Scientist: How does a nanobody grip a site made of strands and nearby helices, where backbone groups, greasy side chains and charges lie close together? The target is a GIY-YIG nuclease family protein from Veillonella, possibly just one domain of it.

Target: MHYIYLVRCSDDSLYCGWTTDLKRRIDAHNGHIPGGAKYTRGRRPVTLVYAESFHQKQEAQRREYAIKRMTKTKKLRLIKGAK

Starting nanobody: QVQLQESGGGLVQAGGSLRLSCAASGSSISDYSMGWYRQAPGKEREFVAGIASGVGGKYADSVKGRFTISRDNAKNTVYLQMNSLKPEDTAVYYCAVNTRPGRIYLGDNPEAYDYWGQGTQVTVSS

A model of the two together, with the target as the first chain:
């Protein structure tokens, strides 16, 4: 499975990424294992607040691109279950 | 499209245990986010536990360590095992589902859930 996800950072900003292993990726962002990101390193802890799963990588990449272009308001509506 | 039926509620002494079941029909629940909520008289409905594909269970602080959510995909059923029950756990318990495929909701917002069951009463006596 391929996941896109949103994490909430310590400064209340949102970060979007993709992964094949949600738990491992969040642990990396929080510095528990190697492999985090520069953006989240200065904004720990981060909390997983939303994800979508896809069977194919290309679908996840297309969706990640779409989510990254959203405003924060739109991302918050997505997290709350708005369509 | 999806129908949910809770069962397993009843009257139990403080310190006791109950297992609630939420049987789903109309669609497979294996890829859905599901949750348990409860509502005591005169209070707002509150989150108890949630489960989603690819992640472990999430729990309200008030039940963490005492309650366990699980899913049996073969029976299309979600369970809530409730141990060490307290009078404060007395409420109607509702099962809920988000039917948007591939969506994983890890918040406790009831607006994320599309369908709700009718509820099952749990009463814990002292």

Colleague: All the structures and outcomes here are predictions, and real binding may differ. Numbering runs sequentially along each chain, without an antibody scheme. Initially, the binder's CDR3 runs along a target strand, with backbone hydrogen bonds from G102 to target S53 and from I104 to target A51. In CDR2, V55 rests on target L22.

Scientist: Every swap is in the binder, and each mutant faces the incumbent, the best design so far. Take R100Q/A112D in CDR3. R100 lies against target K83 despite their like charges, and A112 grazes target K80 and G81.

Colleague: Predicted affinity falls, and the binder has no reliable placement. Less positive charge near lysines sounds attractive, but the arginine's packing may matter, or the aspartate may fit poorly.

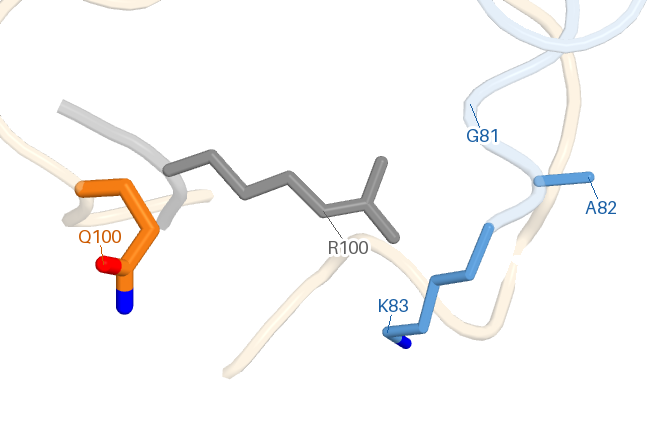
R100Q beside target G81, A82 and K83, with the old side chain gray, the new one orange and target residues blue. Dashes in these pictures mark polar contacts in a single prediction; some don't hold up in repeat predictions, and the text doesn't count them.

Scientist: What about G54M/Y105M? G54 in CDR2 brushes target Y3, while Y105 in CDR3 rests against target Y50, I79 and G81.

Colleague: The pair is predicted to weaken binding, leaving the new contacts uncertain. Glycine permits backbone shapes that methionine disfavors, which could be the difficulty, though both swaps are suspects.

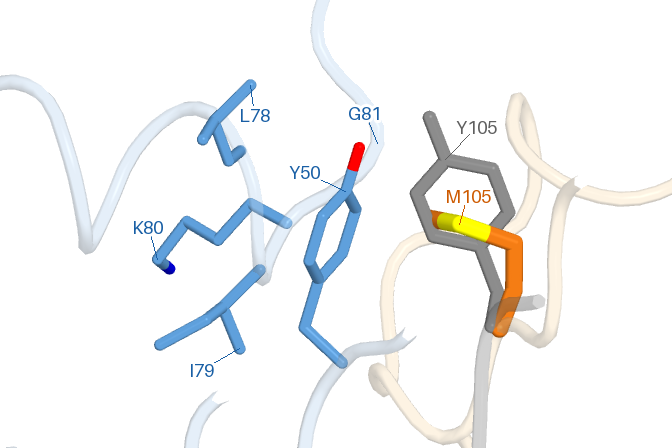
Y105M near target Y50, I79 and G81.

Scientist: And G54L/I104W? Besides its backbone bond, I104 nestles against target Y3 and A51.

Colleague: The modelled interface deteriorates, with no clear docking arrangement. Both swaps add bulk, so crowding is plausible at either position.

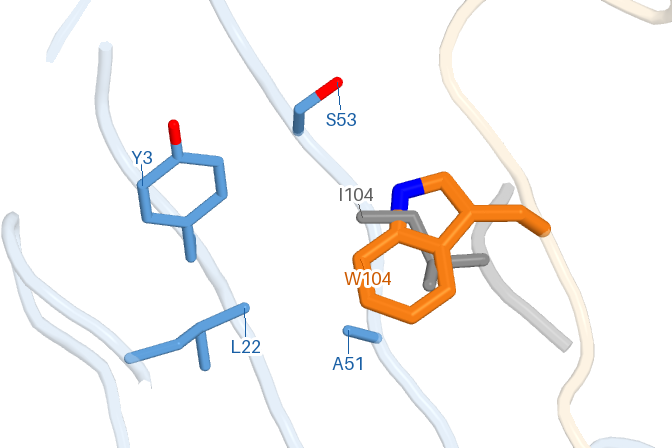
I104W near target Y3, L22 and A51.

Scientist: R103L/Y105F removes polar groups. R103 lies against target Y50 and E52, hydrogen-bonding to the first and forming a salt bridge with the second, near the like charge of target R63. Y105 loses only its hydroxyl.

Colleague: Computed binding goes down and the binder's position becomes doubtful. Leucine can make neither polar interaction, a likely cost that cannot be separated from the phenylalanine's effect.

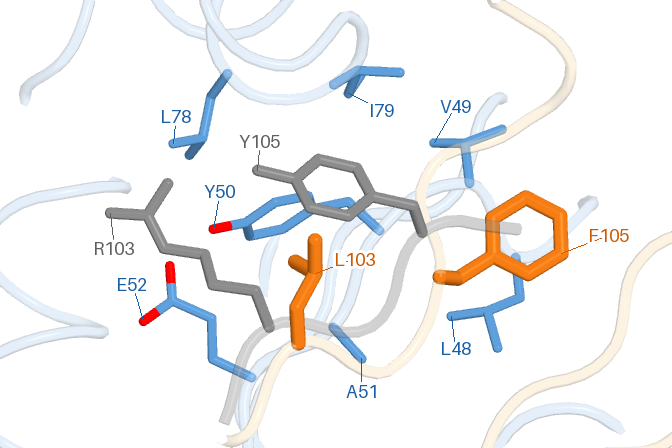
R103L/Y105F with target Y50, E52 and I79.

Scientist: I104V/Y105R shortens the side chain touching target Y3 and puts a charge where the ring meets target Y50 and I79. What follows?

Colleague: This is expected to be a weaker binder, without a dependable bound structure. Valine may fill too little space, or arginine may sit badly on that largely nonpolar patch.

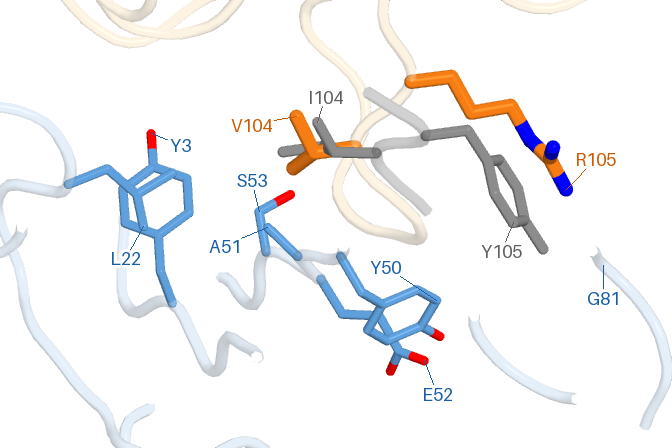
I104V/Y105R with target Y3, Y50 and A51.

Scientist: Consider R103L/I104L/E111P. It replaces the partners of target E52 and A51, plus a CDR3 glutamate that just reaches target K80.

Colleague: Predicted affinity drops, and no convincing complex emerges. Losing the salt bridge is again a candidate, but so are leucine's different branching and proline's rigidity.

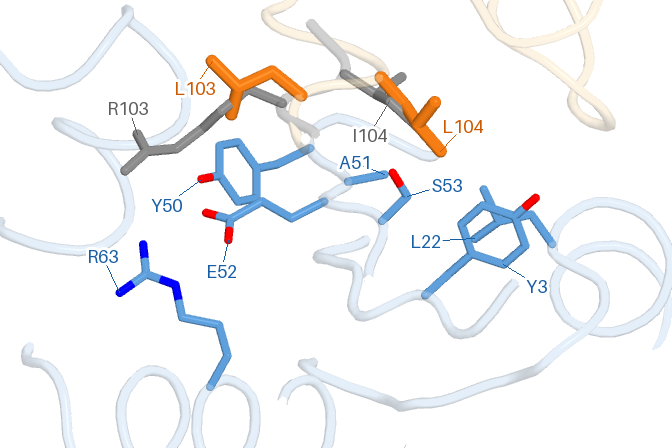
R103L/I104L with target Y3, Y50, A51 and E52.

Scientist: How does R100S/Y105P fare? The old residues lean on target K83 and on the patch around target Y50, respectively.

Colleague: Computed binding declines, with the placement unresolved. Proline lacks a backbone NH and restricts the chain, so it might distort the stretch beside the target strand. Serine also gives up the arginine's reach.

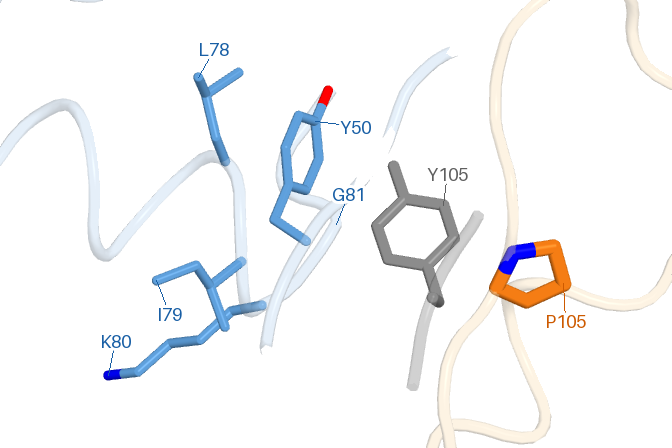
Y105P near target Y50, I79 and G81.

Scientist: R100S/R103Y removes the arginines facing target K83 and E52. What happens?

Colleague: It is predicted to weaken binding, and its contacts cannot be trusted. Tyrosine can hydrogen-bond but offers target E52 no countercharge, which may outweigh any relief of repulsion.

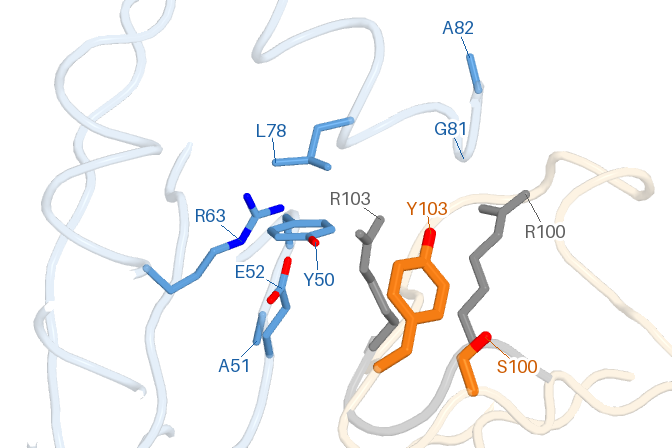
R103Y/R100S with target Y50, E52, R63 and G81.

Scientist: Then G102N/R103K? G102 holds target S53 through backbone alone, and R103 engages target Y50 and E52.

Colleague: The modelled interface improves, making this the incumbent. N102 keeps the backbone pairing, packs against target S53 and adds a hydrogen bond to its backbone. K103 retains the salt bridge and the hydrogen bond to target Y50, although it stays near target R63. Extra contact with the charge preserved is a plausible explanation, but neither swap appears alone.

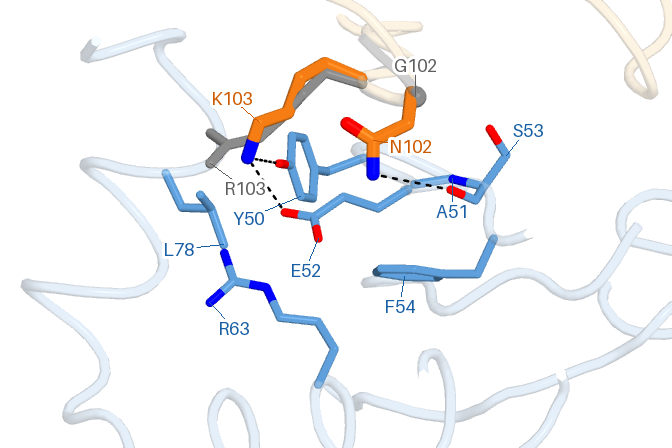
R103K/G102N with target Y50, E52, S53 and R63.

Scientist: On that background, what does I104Y/L106Y do? I104 still touches target Y3 and A51, and L106 in CDR3 sits against target L48.

Colleague: Predicted affinity is essentially unchanged, so the incumbent stays. Y104 keeps the backbone bond, lies along target A51 to S53 and hydrogen-bonds to that serine. Y106 covers target L48 to A51, pairing backbones with target V49. However, V55 leaves target L22 and L48, and K103 loses its bond to target Y50. Gains and losses appear to cancel.

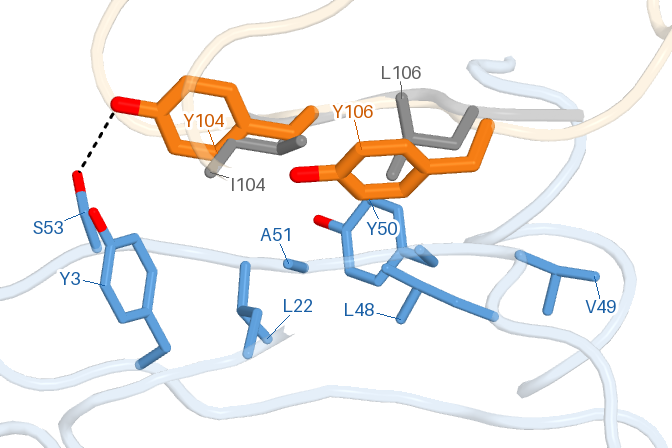
I104Y/L106Y with target Y3, L48, V49, A51 and S53.

Scientist: What of S53R/Y105T/L106Y? The binder's own S53, in CDR2, skims target Y3. Y105 rests on target Y50 and G81, and L106 on target L48.

Colleague: Computed binding goes down sharply, and the binder finds no definite seat. Perhaps the other swaps cannot make up for the lost ring in this setting, but there are no reliable contacts to show it.

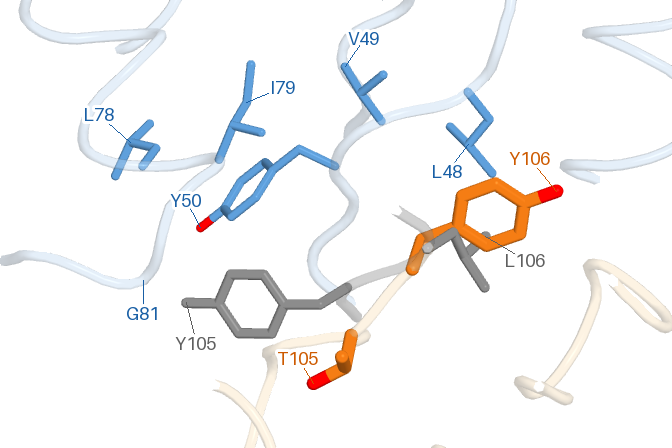
Y105T/L106Y with target L48, V49, Y50 and G81.

Scientist: And R100W/I104P? In the incumbent, R100 touches target K83 and hydrogen-bonds to the backbone of target G81. I104 pairs with target A51.

Colleague: The modelled interface deteriorates severely, leaving no credible arrangement. Proline cannot donate a backbone hydrogen bond, so it probably disrupts the strand pairing. Tryptophan may also forfeit the bond to target G81.

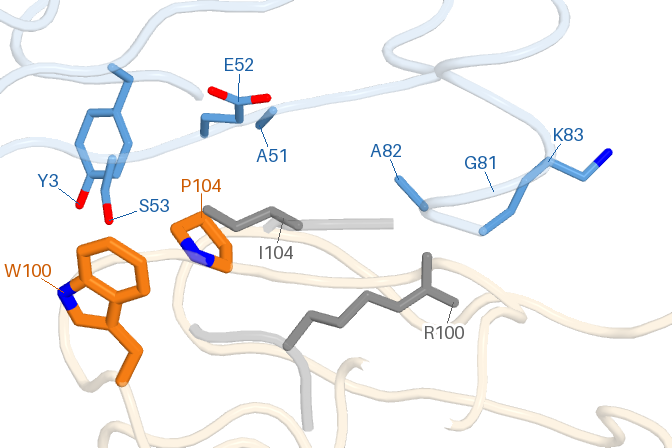
I104P/R100W with target A51, G81 and K83.

Scientist: N102S/K103Y changes the asparagine holding target S53 and the lysine paired with target E52. How does it compare?

Colleague: It is expected to be a much weaker binder, with an uncertain orientation. Every mutant with an uncharged residue at 103 has lost ground, suggesting that the charge matters, though each carries other swaps.

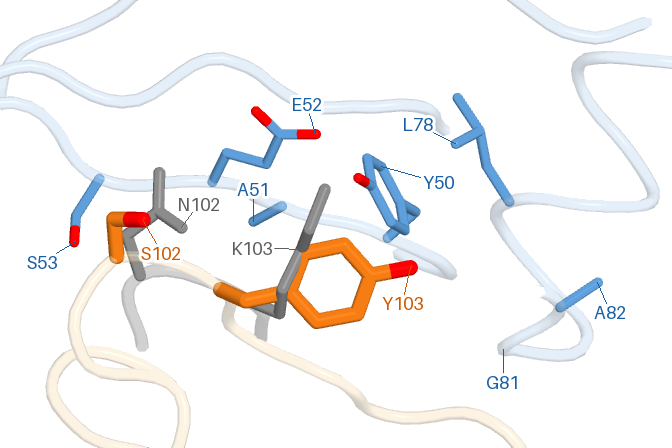
K103Y/N102S with target Y50, E52 and S53.

Scientist: Suppose we take N102P/Y105F, altering the partner of target S53 and the ring against target Y50 and G81.

Colleague: Predicted affinity falls steeply, and the docking is ambiguous. Proline removes both the backbone NH and the side-chain amide at 102, which seems more disruptive than losing a hydroxyl at 105.

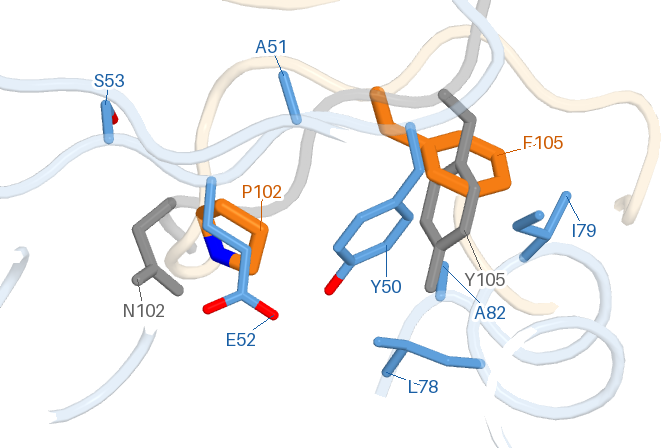
Y105F/N102P with target Y50, S53 and I79.

Scientist: What about I104F/A112W? I104 contacts target Y3 and A51, while A112 makes only glancing contact with target K80.

Colleague: That is predicted to weaken binding greatly, with no trustworthy fit. Tyrosine was tolerated at 104 alongside Y106, so ring size alone is an unlikely cause. The missing hydroxyl, the different neighbor or the bulky tryptophan could be responsible.

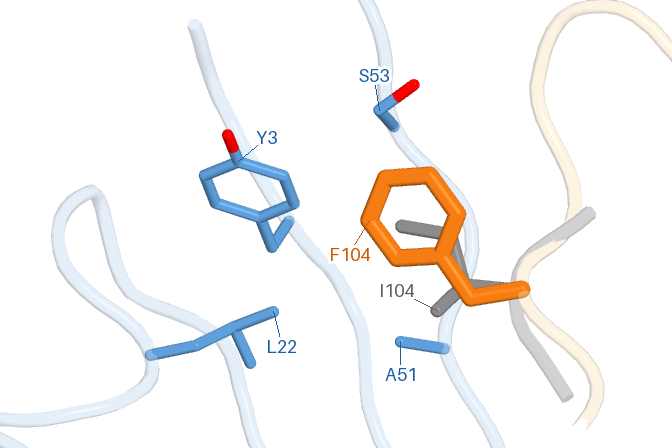
I104F near target Y3, A51 and S53.

Scientist: Take S53R/I104Y/L106Y. The old serine is at the fringe of target Y3, the isoleucine against target Y3 and A51, and the leucine against target L48.

Colleague: Computed binding goes up, and this becomes the incumbent. R53 hydrogen-bonds to target Y3, and the tyrosines again make their bonds to target V49, A51 and S53. V55 loses target L22, while K103 loses its bond to target Y50 and its packing against target E52. Since the tyrosines alone were neutral, S53R makes the difference here, probably by engaging target Y3, which position 104 no longer covers.

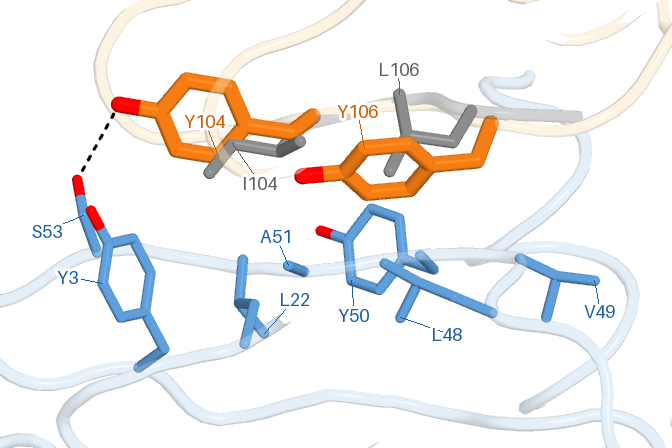
I104Y/L106Y with target Y3, V49, A51 and S53.

Scientist: And K58Q/Y105T? K58 in CDR2 only grazes target T47, while Y105 lies against target Y50, I79 and G81.

Colleague: Predicted affinity rises greatly, so both swaps are kept. Yet Q58 has no lasting target contact, and T105 merely brushes target V49. Elsewhere, V55 gains packing against target K23, R100 against target G81 and K103 against target E52. N102 loses its extra hydrogen bond, and binder N109 stops packing on target K80.

The swapped residues' own contacts do not explain the gain. Threonine favors extended backbones and might let the loop settle, but Y105T also appeared in a mutant with far lower predicted affinity, which lacked I104Y and K58Q. Its value probably depends on its company.

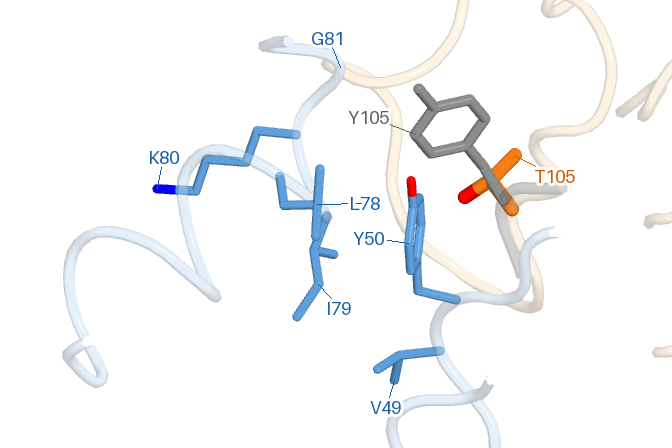
Y105T near target V49, Y50, I79 and G81.

Scientist: Which design comes out best overall?

Colleague: That last mutant, which carries S53R/K58Q/G102N/R103K/I104Y/Y105T/L106Y. It is expected to be a far stronger binder than the start, and its modelled interface is confident.

Final nanobody: QVQLQESGGGLVQAGGSLRLSCAASGSSISDYSMGWYRQAPGKEREFVAGIARGVGGQYADSVKGRFTISRDNAKNTVYLQMNSLKPEDTAVYYCAVNTRPNKYTYGDNPEAYDYWGQGTQVTVSS

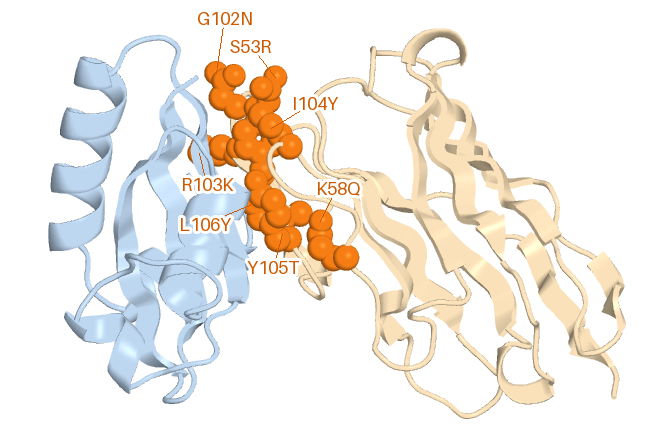
The whole final complex, with the target pale blue, the binder pale orange and side chains that differ from the start as orange spheres.

Scientist: So what does this target want from a binder?

Colleague: The predictions favor a CDR3 laid along the target strand, with the backbones of 102 and 104 paired to target S53 and A51. They favor asparagine at 102, a positive side chain at 103 beside target Y50 and E52, and tyrosines at 104 and 106 covering target L48 to S53. Those tyrosines pay off once the binder's R53 engages target Y3. In that setting, with glutamine at 58, position 105 can be a small threonine.

Around this core, binder G54 bonds to the backbone of target K23, and V55 rests against target L22 and K23. Binder R100 and N109 hydrogen-bond to the backbones of target G81 and I79, while E111 forms a salt bridge with target K80.

The predictions argue against proline at 102, 104 or 105, an uncharged 103, replacing R100, and bulk at 54 or 112. Each of those warnings comes from combined swaps, so none is established for one position alone.